Single substitutions in a minibinder against a DUF1877 family protein

The target was a DUF1877 family protein from Pseudonocardiaceae.

Target sequence: MSYVMQFWSVPVQQLTDRLRADGLGDIGRPDDDAARAVVAAVEEEATFLDSVQHGSSGGSWFRNELLTDAFGEDLADHLVDRDLAGIVWDEYPSIGWATNEELRAALDGLSDPTDELDEEDAEIVETILAAIRTVLDCGTDLVTVYT

Starting binder sequence: RRSRERLIFQFTMFLQQVALRILRSGGENTEEIIEREYRQFQAIFKDALDDEDYERARALFFRVVELALEIVRARQQ

All structures and binding outcomes described here were predicted by computation, and none was measured in an experiment.

The first variant carried R21->K, in the binder's first helix, where arginine had hydrogen bonded to the target's T47 and to the backbone of E44 and A46. The substitution was computed to be favorable, and the variant became the running best. Lysine bonded to the target backbone at E43 and A46. Nearby, binder Q17 traded its backbone bonds to those same residues for packing against target W8 and F48. The compact amine of lysine may have suited these backbone carbonyls better than arginine's broad guanidinium group, while letting Q17 settle differently.

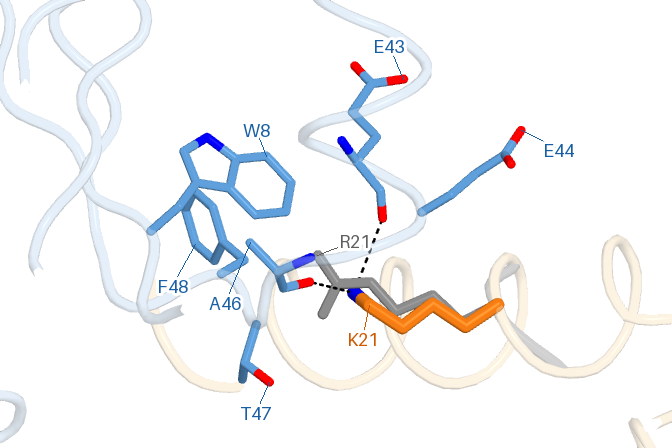
R21->K near target E43, E44, A46 and T47, with the old binder laid onto the new pose, the old side chain gray, the new one orange and target residues blue. The close-ups each come from a single predicted structure, whose polar contacts are dashed; the text counts only contacts that most of the models share.

M13->L changed a first-helix methionine that had rested against F48, on a target strand. The variant was a poorer predicted binder than the running best. Leucine still reached F48, but binder Q17 lost its packing against target W8 and F48 and returned to backbone bonding. Leucine is branched and less pliable than methionine, so it probably fitted the aromatic ring differently and unsettled its neighbor.

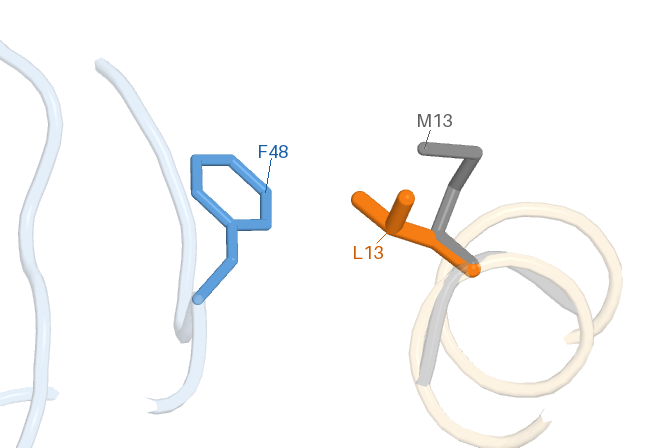
M13->L beside target F48, with the old binder laid onto the new pose.

R6->K altered the start of the first helix, where arginine had formed a salt bridge with target D50 and a hydrogen bond to the backbone of S51. The modelled interaction got weaker. Lysine kept the salt bridge but not the backbone bond, and binder Q10 no longer lay against D50. Positive charge alone was evidently not enough, and the flat end of arginine may have offered a shape that lysine lacked.

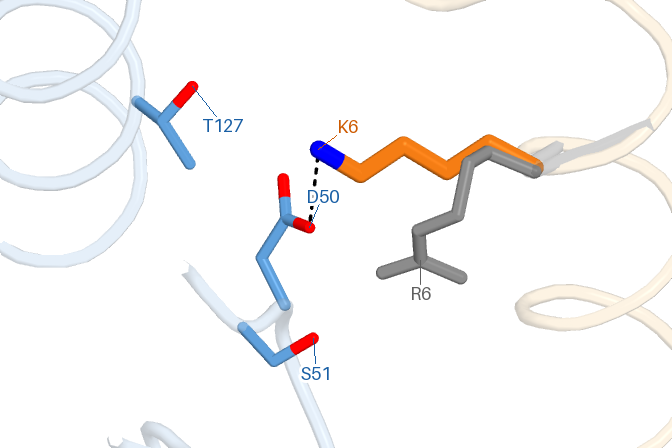
R6->K near target D50 and S51, with the old binder laid onto the new pose.

F14->L replaced a first-helix phenylalanine that had leaned on target T47. This variant was predicted to bind worse. Leucine only grazed T47, and the binder also lost the links from K21 and R24 to target E43. The smaller side chain probably left a gap over the strand that the ring had filled.

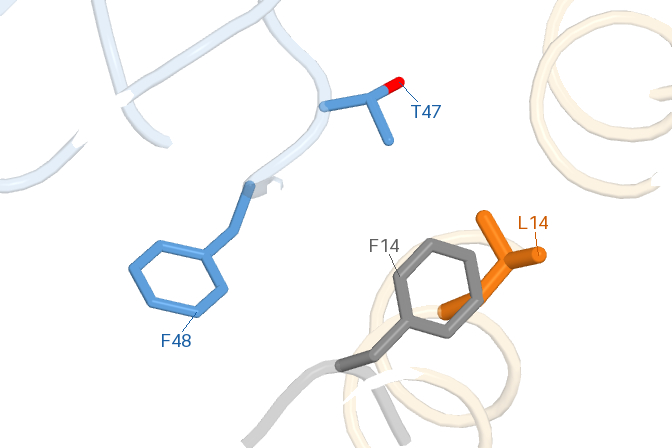
F14->L beside target T47 and F48.

R2->W fell in the binder's N-terminal loop, where arginine had made a salt bridge with target D50. It was computed to be unfavorable. Tryptophan hydrogen bonded to D50, but the charge pairing was gone, and binder Q10 lost its bond to the backbone of target L49. A bulky neutral ring was probably a poor exchange for a flexible cation beside this aspartate.

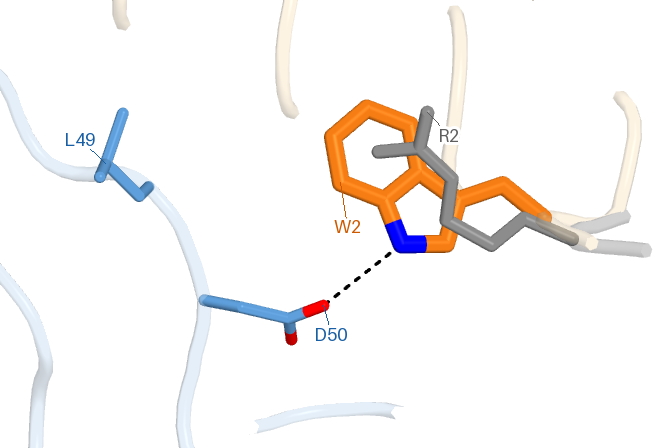
R2->W near target L49 and D50, with the old binder laid onto the new pose.

I44->M moved to the binder's second helix, where isoleucine had sat against target L49. The result was a poorer predicted binder. Methionine still met L49, but across the interface binder K21 and R24 let go of target E43. The longer, unbranched chain may have nudged the helices out of their preferred position.

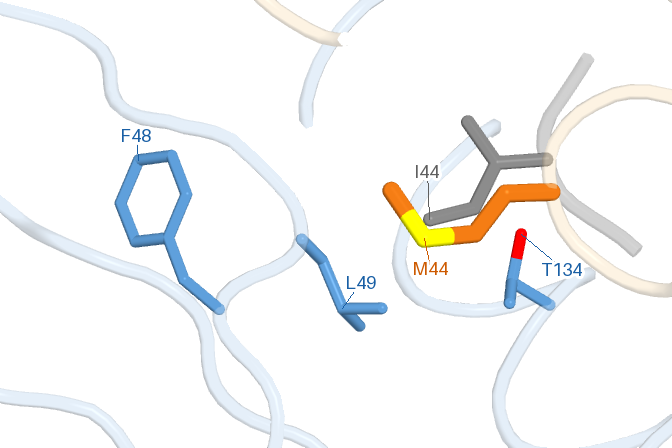
I44->M near target F48, L49 and T134.

R6->H returned to the binder arginine that had engaged target D50 and the S51 backbone. The modelled interaction got much stronger, and this variant, which retained K21, became the running best. Histidine both hydrogen bonded to D50 and lay against it. The binder's N-terminal loop also gained contacts with a target helix, R2 resting on T127 and S3 bonding to E123 through both backbone and side chain. A short, flat ring probably held D50 while leaving the loop room to approach, which the long lysine had not achieved.

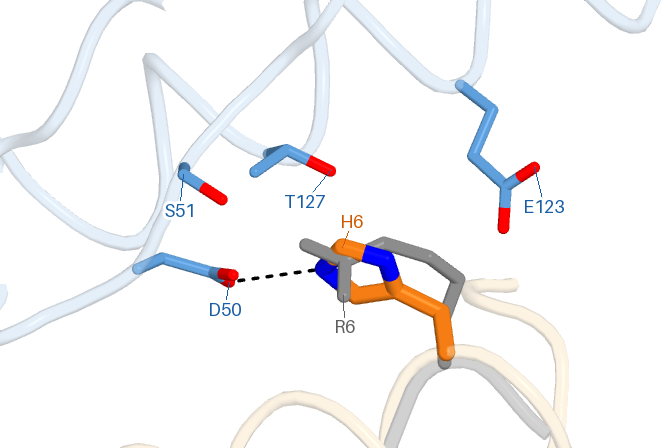
R6->H among target D50, S51, E123 and T127.

M13->Q put a polar residue in place of the binder methionine that had covered target F48. The variant was predicted to bind worse than the new running best. Glutamine stayed against F48 and added a hydrogen bond to target S51, but binder Q40 lost its bond to target T47 and its contact with C138. Taken with the leucine result, this suggested that F48 favored a partner both flexible and nonpolar.

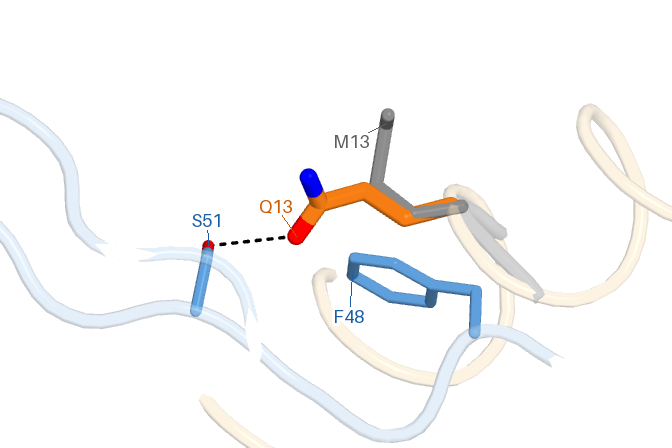
M13->Q beside target F48 and S51.

Q40->Y changed a second-helix glutamine that had hydrogen bonded to target S9 and T47 and touched T47 and C138. The variant was a better predicted binder and became the running best, now carrying H6, K21 and Y40. Tyrosine gave up the bond to T47 but kept the one to S9, and it spread across target S9, T47, L49, T134 and C138. Its ring likely filled the space between the target's strands and the adjoining helix, while its hydroxyl preserved a polar anchor.

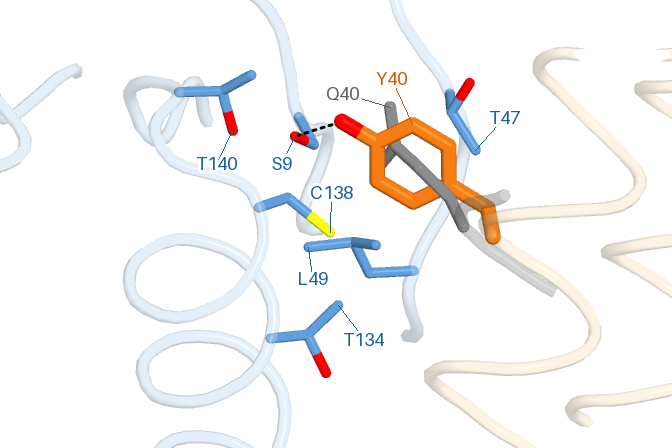
Q40->Y among target S9, T47, L49, T134 and C138.

I44->L exchanged the binder isoleucine that had contacted target L49 for its isomer. Predicted binding was far worse, and the binder could no longer be placed reliably on the target, so there were no new contacts to interpret. Leucine branches one carbon farther from the backbone, which may have put bulk where there was little room. Even so, the effect was surprisingly large for such a small chemical change.

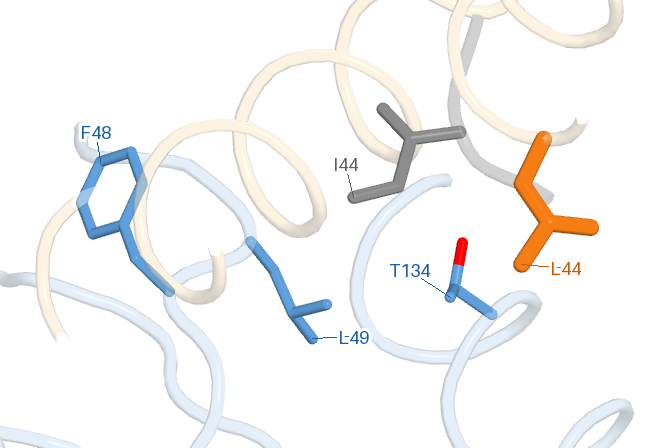
I44->L near target F48, L49 and T134, with the variant laid onto the earlier design's pose.

I44->T tried a smaller, more polar residue at the same spot against target L49. The modelled interaction stayed about the same, and isoleucine was kept. Threonine only brushed target L49 and T134. Like isoleucine, and unlike methionine or leucine, it branches at the beta carbon, so that compact shape may have mattered more than extensive hydrophobic contact.

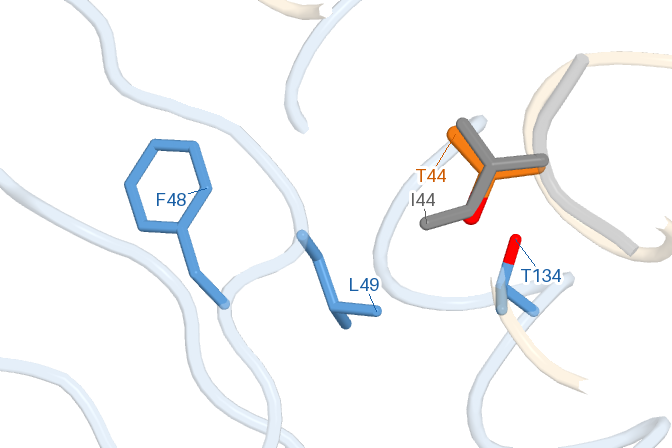
I44->T near target F48, L49 and T134.

I44->K introduced a charge where the binder's isoleucine had met target L49. It was computed to be strongly unfavorable, and the prediction gave no trustworthy arrangement of the complex. Lysine lacks the beta branch and would have brought a long, charged chain up against a nonpolar residue, either of which could have been responsible.

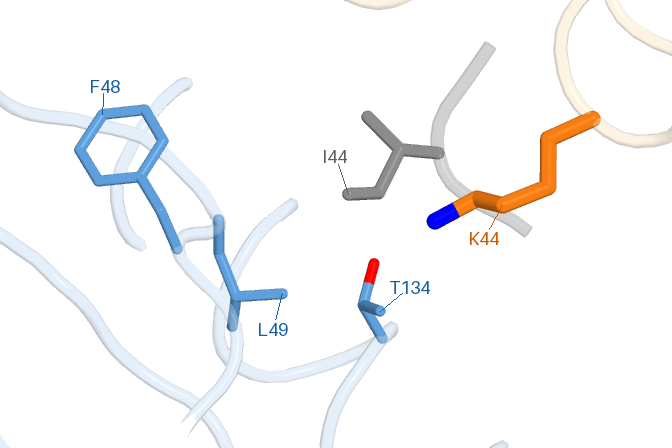
I44->K near target F48, L49 and T134, with the variant laid onto the earlier design's pose.

A43->M enlarged a second-helix alanine that had made only glancing contact with target T134 and C138. Predicted binding was essentially unchanged, and the substitution was not carried forward. Methionine did settle against C138. The position probably lay at the rim of the interface, where extra bulk could be accommodated without adding much.

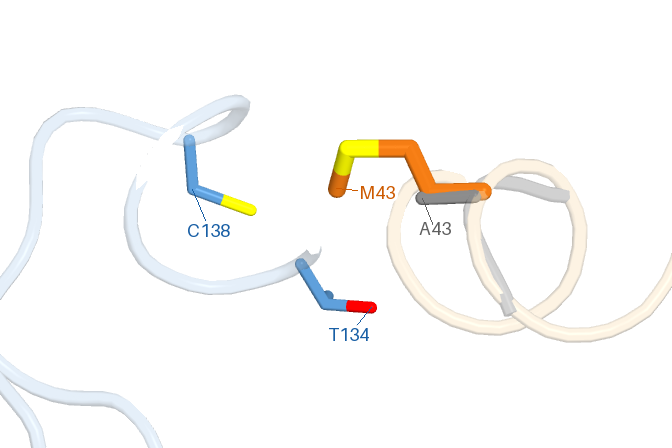
A43->M beside target T134 and C138.

Q10->F replaced a first-helix glutamine that had hydrogen bonded to the backbone of target L49 and had both bonded to and lain against D50. The variant was a much poorer predicted binder, with no dependable docking position. An exposed strand backbone needs hydrogen-bonding partners, which an amide can supply and a phenyl ring cannot. Phenylalanine would probably have covered these polar groups without satisfying them, and may also have been too large.

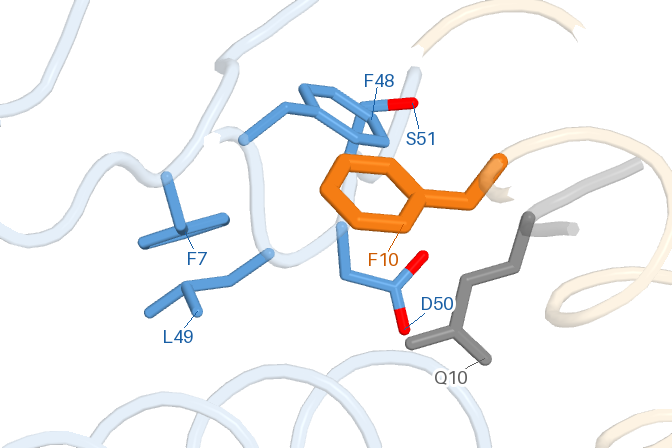
Q10->F near target F48, L49, D50 and S51, with the variant laid onto the earlier design's pose.

E37->K reversed the charge of a second-helix glutamate that had hydrogen bonded to target T47 and rested against it. The modelled interaction got far weaker, and the binder's placement became uncertain. Glutamate can accept a hydrogen bond from a threonine hydroxyl, whereas lysine can only donate one. Losing that acceptor was a plausible cause.

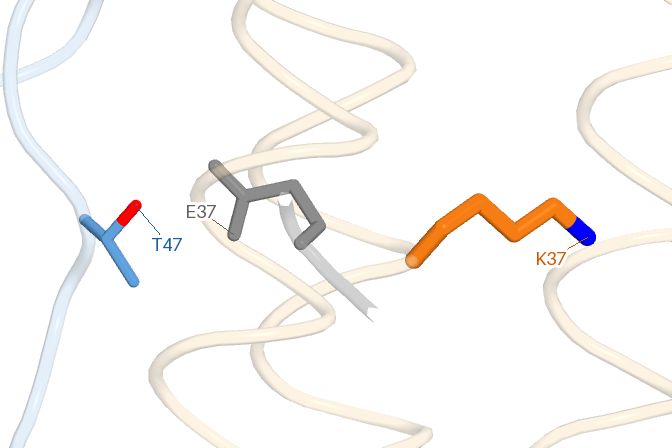
E37->K beside target T47, with the variant laid onto the earlier design's pose.

F9->I changed a first-helix phenylalanine that by then only skimmed target S51. The substitution was computed to be roughly neutral and was not kept. Isoleucine made no lasting contact with the target, which suggested that the ring had contributed little in this pose.

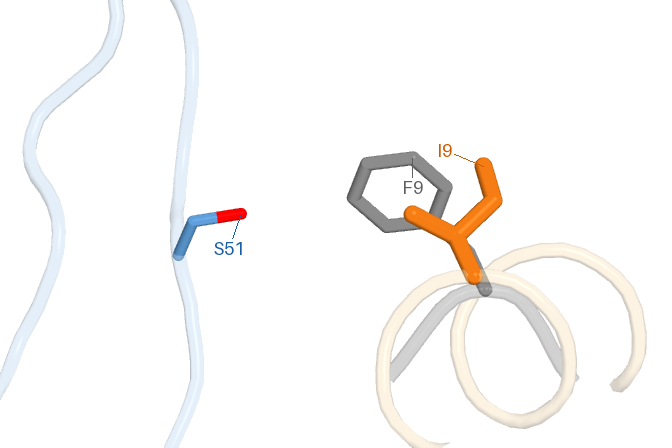
F9->I near target S51.

R24->E reversed the charge of a first-helix arginine that had formed a salt bridge with target E43. The variant was predicted to bind about as well as the running best, which stayed in place. Glutamate had no consistent contact with the target. The salt bridge was probably exposed to solvent and worth little, and the new side chain could presumably turn away from the acidic helix.

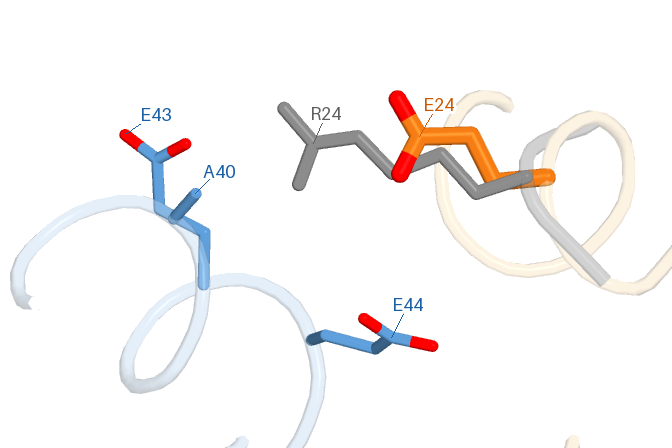
R24->E near target A40, E43 and E44.

E37->R placed arginine where the binder's glutamate had bonded to and touched target T47. This variant was predicted to bind far worse, and no reliable bound pose emerged. Like lysine, arginine is long, positive and unable to accept the hydrogen bond. Although target E44 and E45 were nearby, the specific pairing with T47 appeared to matter more than general charge complementarity.

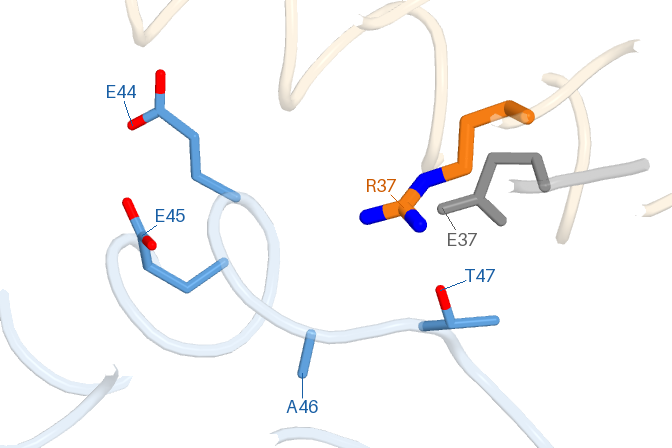
E37->R near target E44, E45, A46 and T47, with the variant laid onto the earlier design's pose.

The best design overall combined R6->H + R21->K + Q40->Y. It was a far better predicted binder than the starting design, and its interface was modelled with confidence.

Final binder sequence: RRSREHLIFQFTMFLQQVALKILRSGGENTEEIIEREYRYFQAIFKDALDDEDYERARALFFRVVELALEIVRARQQ

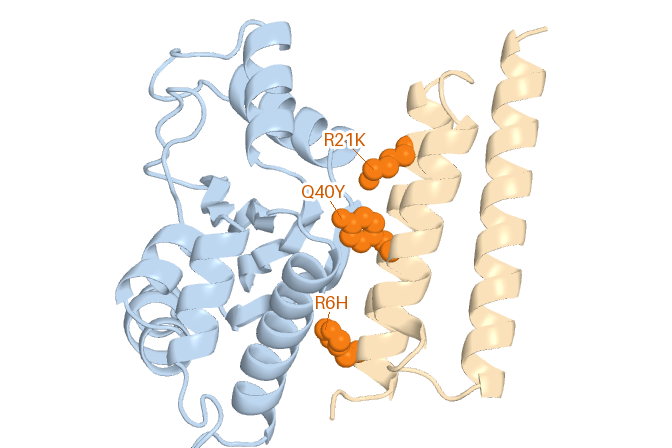
The whole final complex, with the target pale blue, the binder pale orange and the side chains that differ from the start as orange spheres.

The predictions favored a binder that followed the target strand from T47 to S51 and matched its mix of polar and nonpolar groups. At the D50 end, they favored histidine at binder position 6, arginine at 2 and glutamine at 10 to bond with the L49 backbone, with binder S3 reaching target E123. Over target F48, they favored flexible, nonpolar M13 and aromatic F14, flanked by binder Q17 against target W8. Farther along, lysine was preferred at binder position 21 for the target backbone at E43 and A46.

On the binder's second helix, the predictions favored glutamate at 37 for target T47, tyrosine at 40 to bond with target S9 and cover the surface out to T134 and C138, and a compact, beta-branched residue at 44 beside target L49. They most strongly disfavored a positive charge at binder position 37, phenylalanine at 10, and leucine or lysine at 44. Binder positions 9, 24 and 43 tolerated the substitutions tried, with no predicted gain.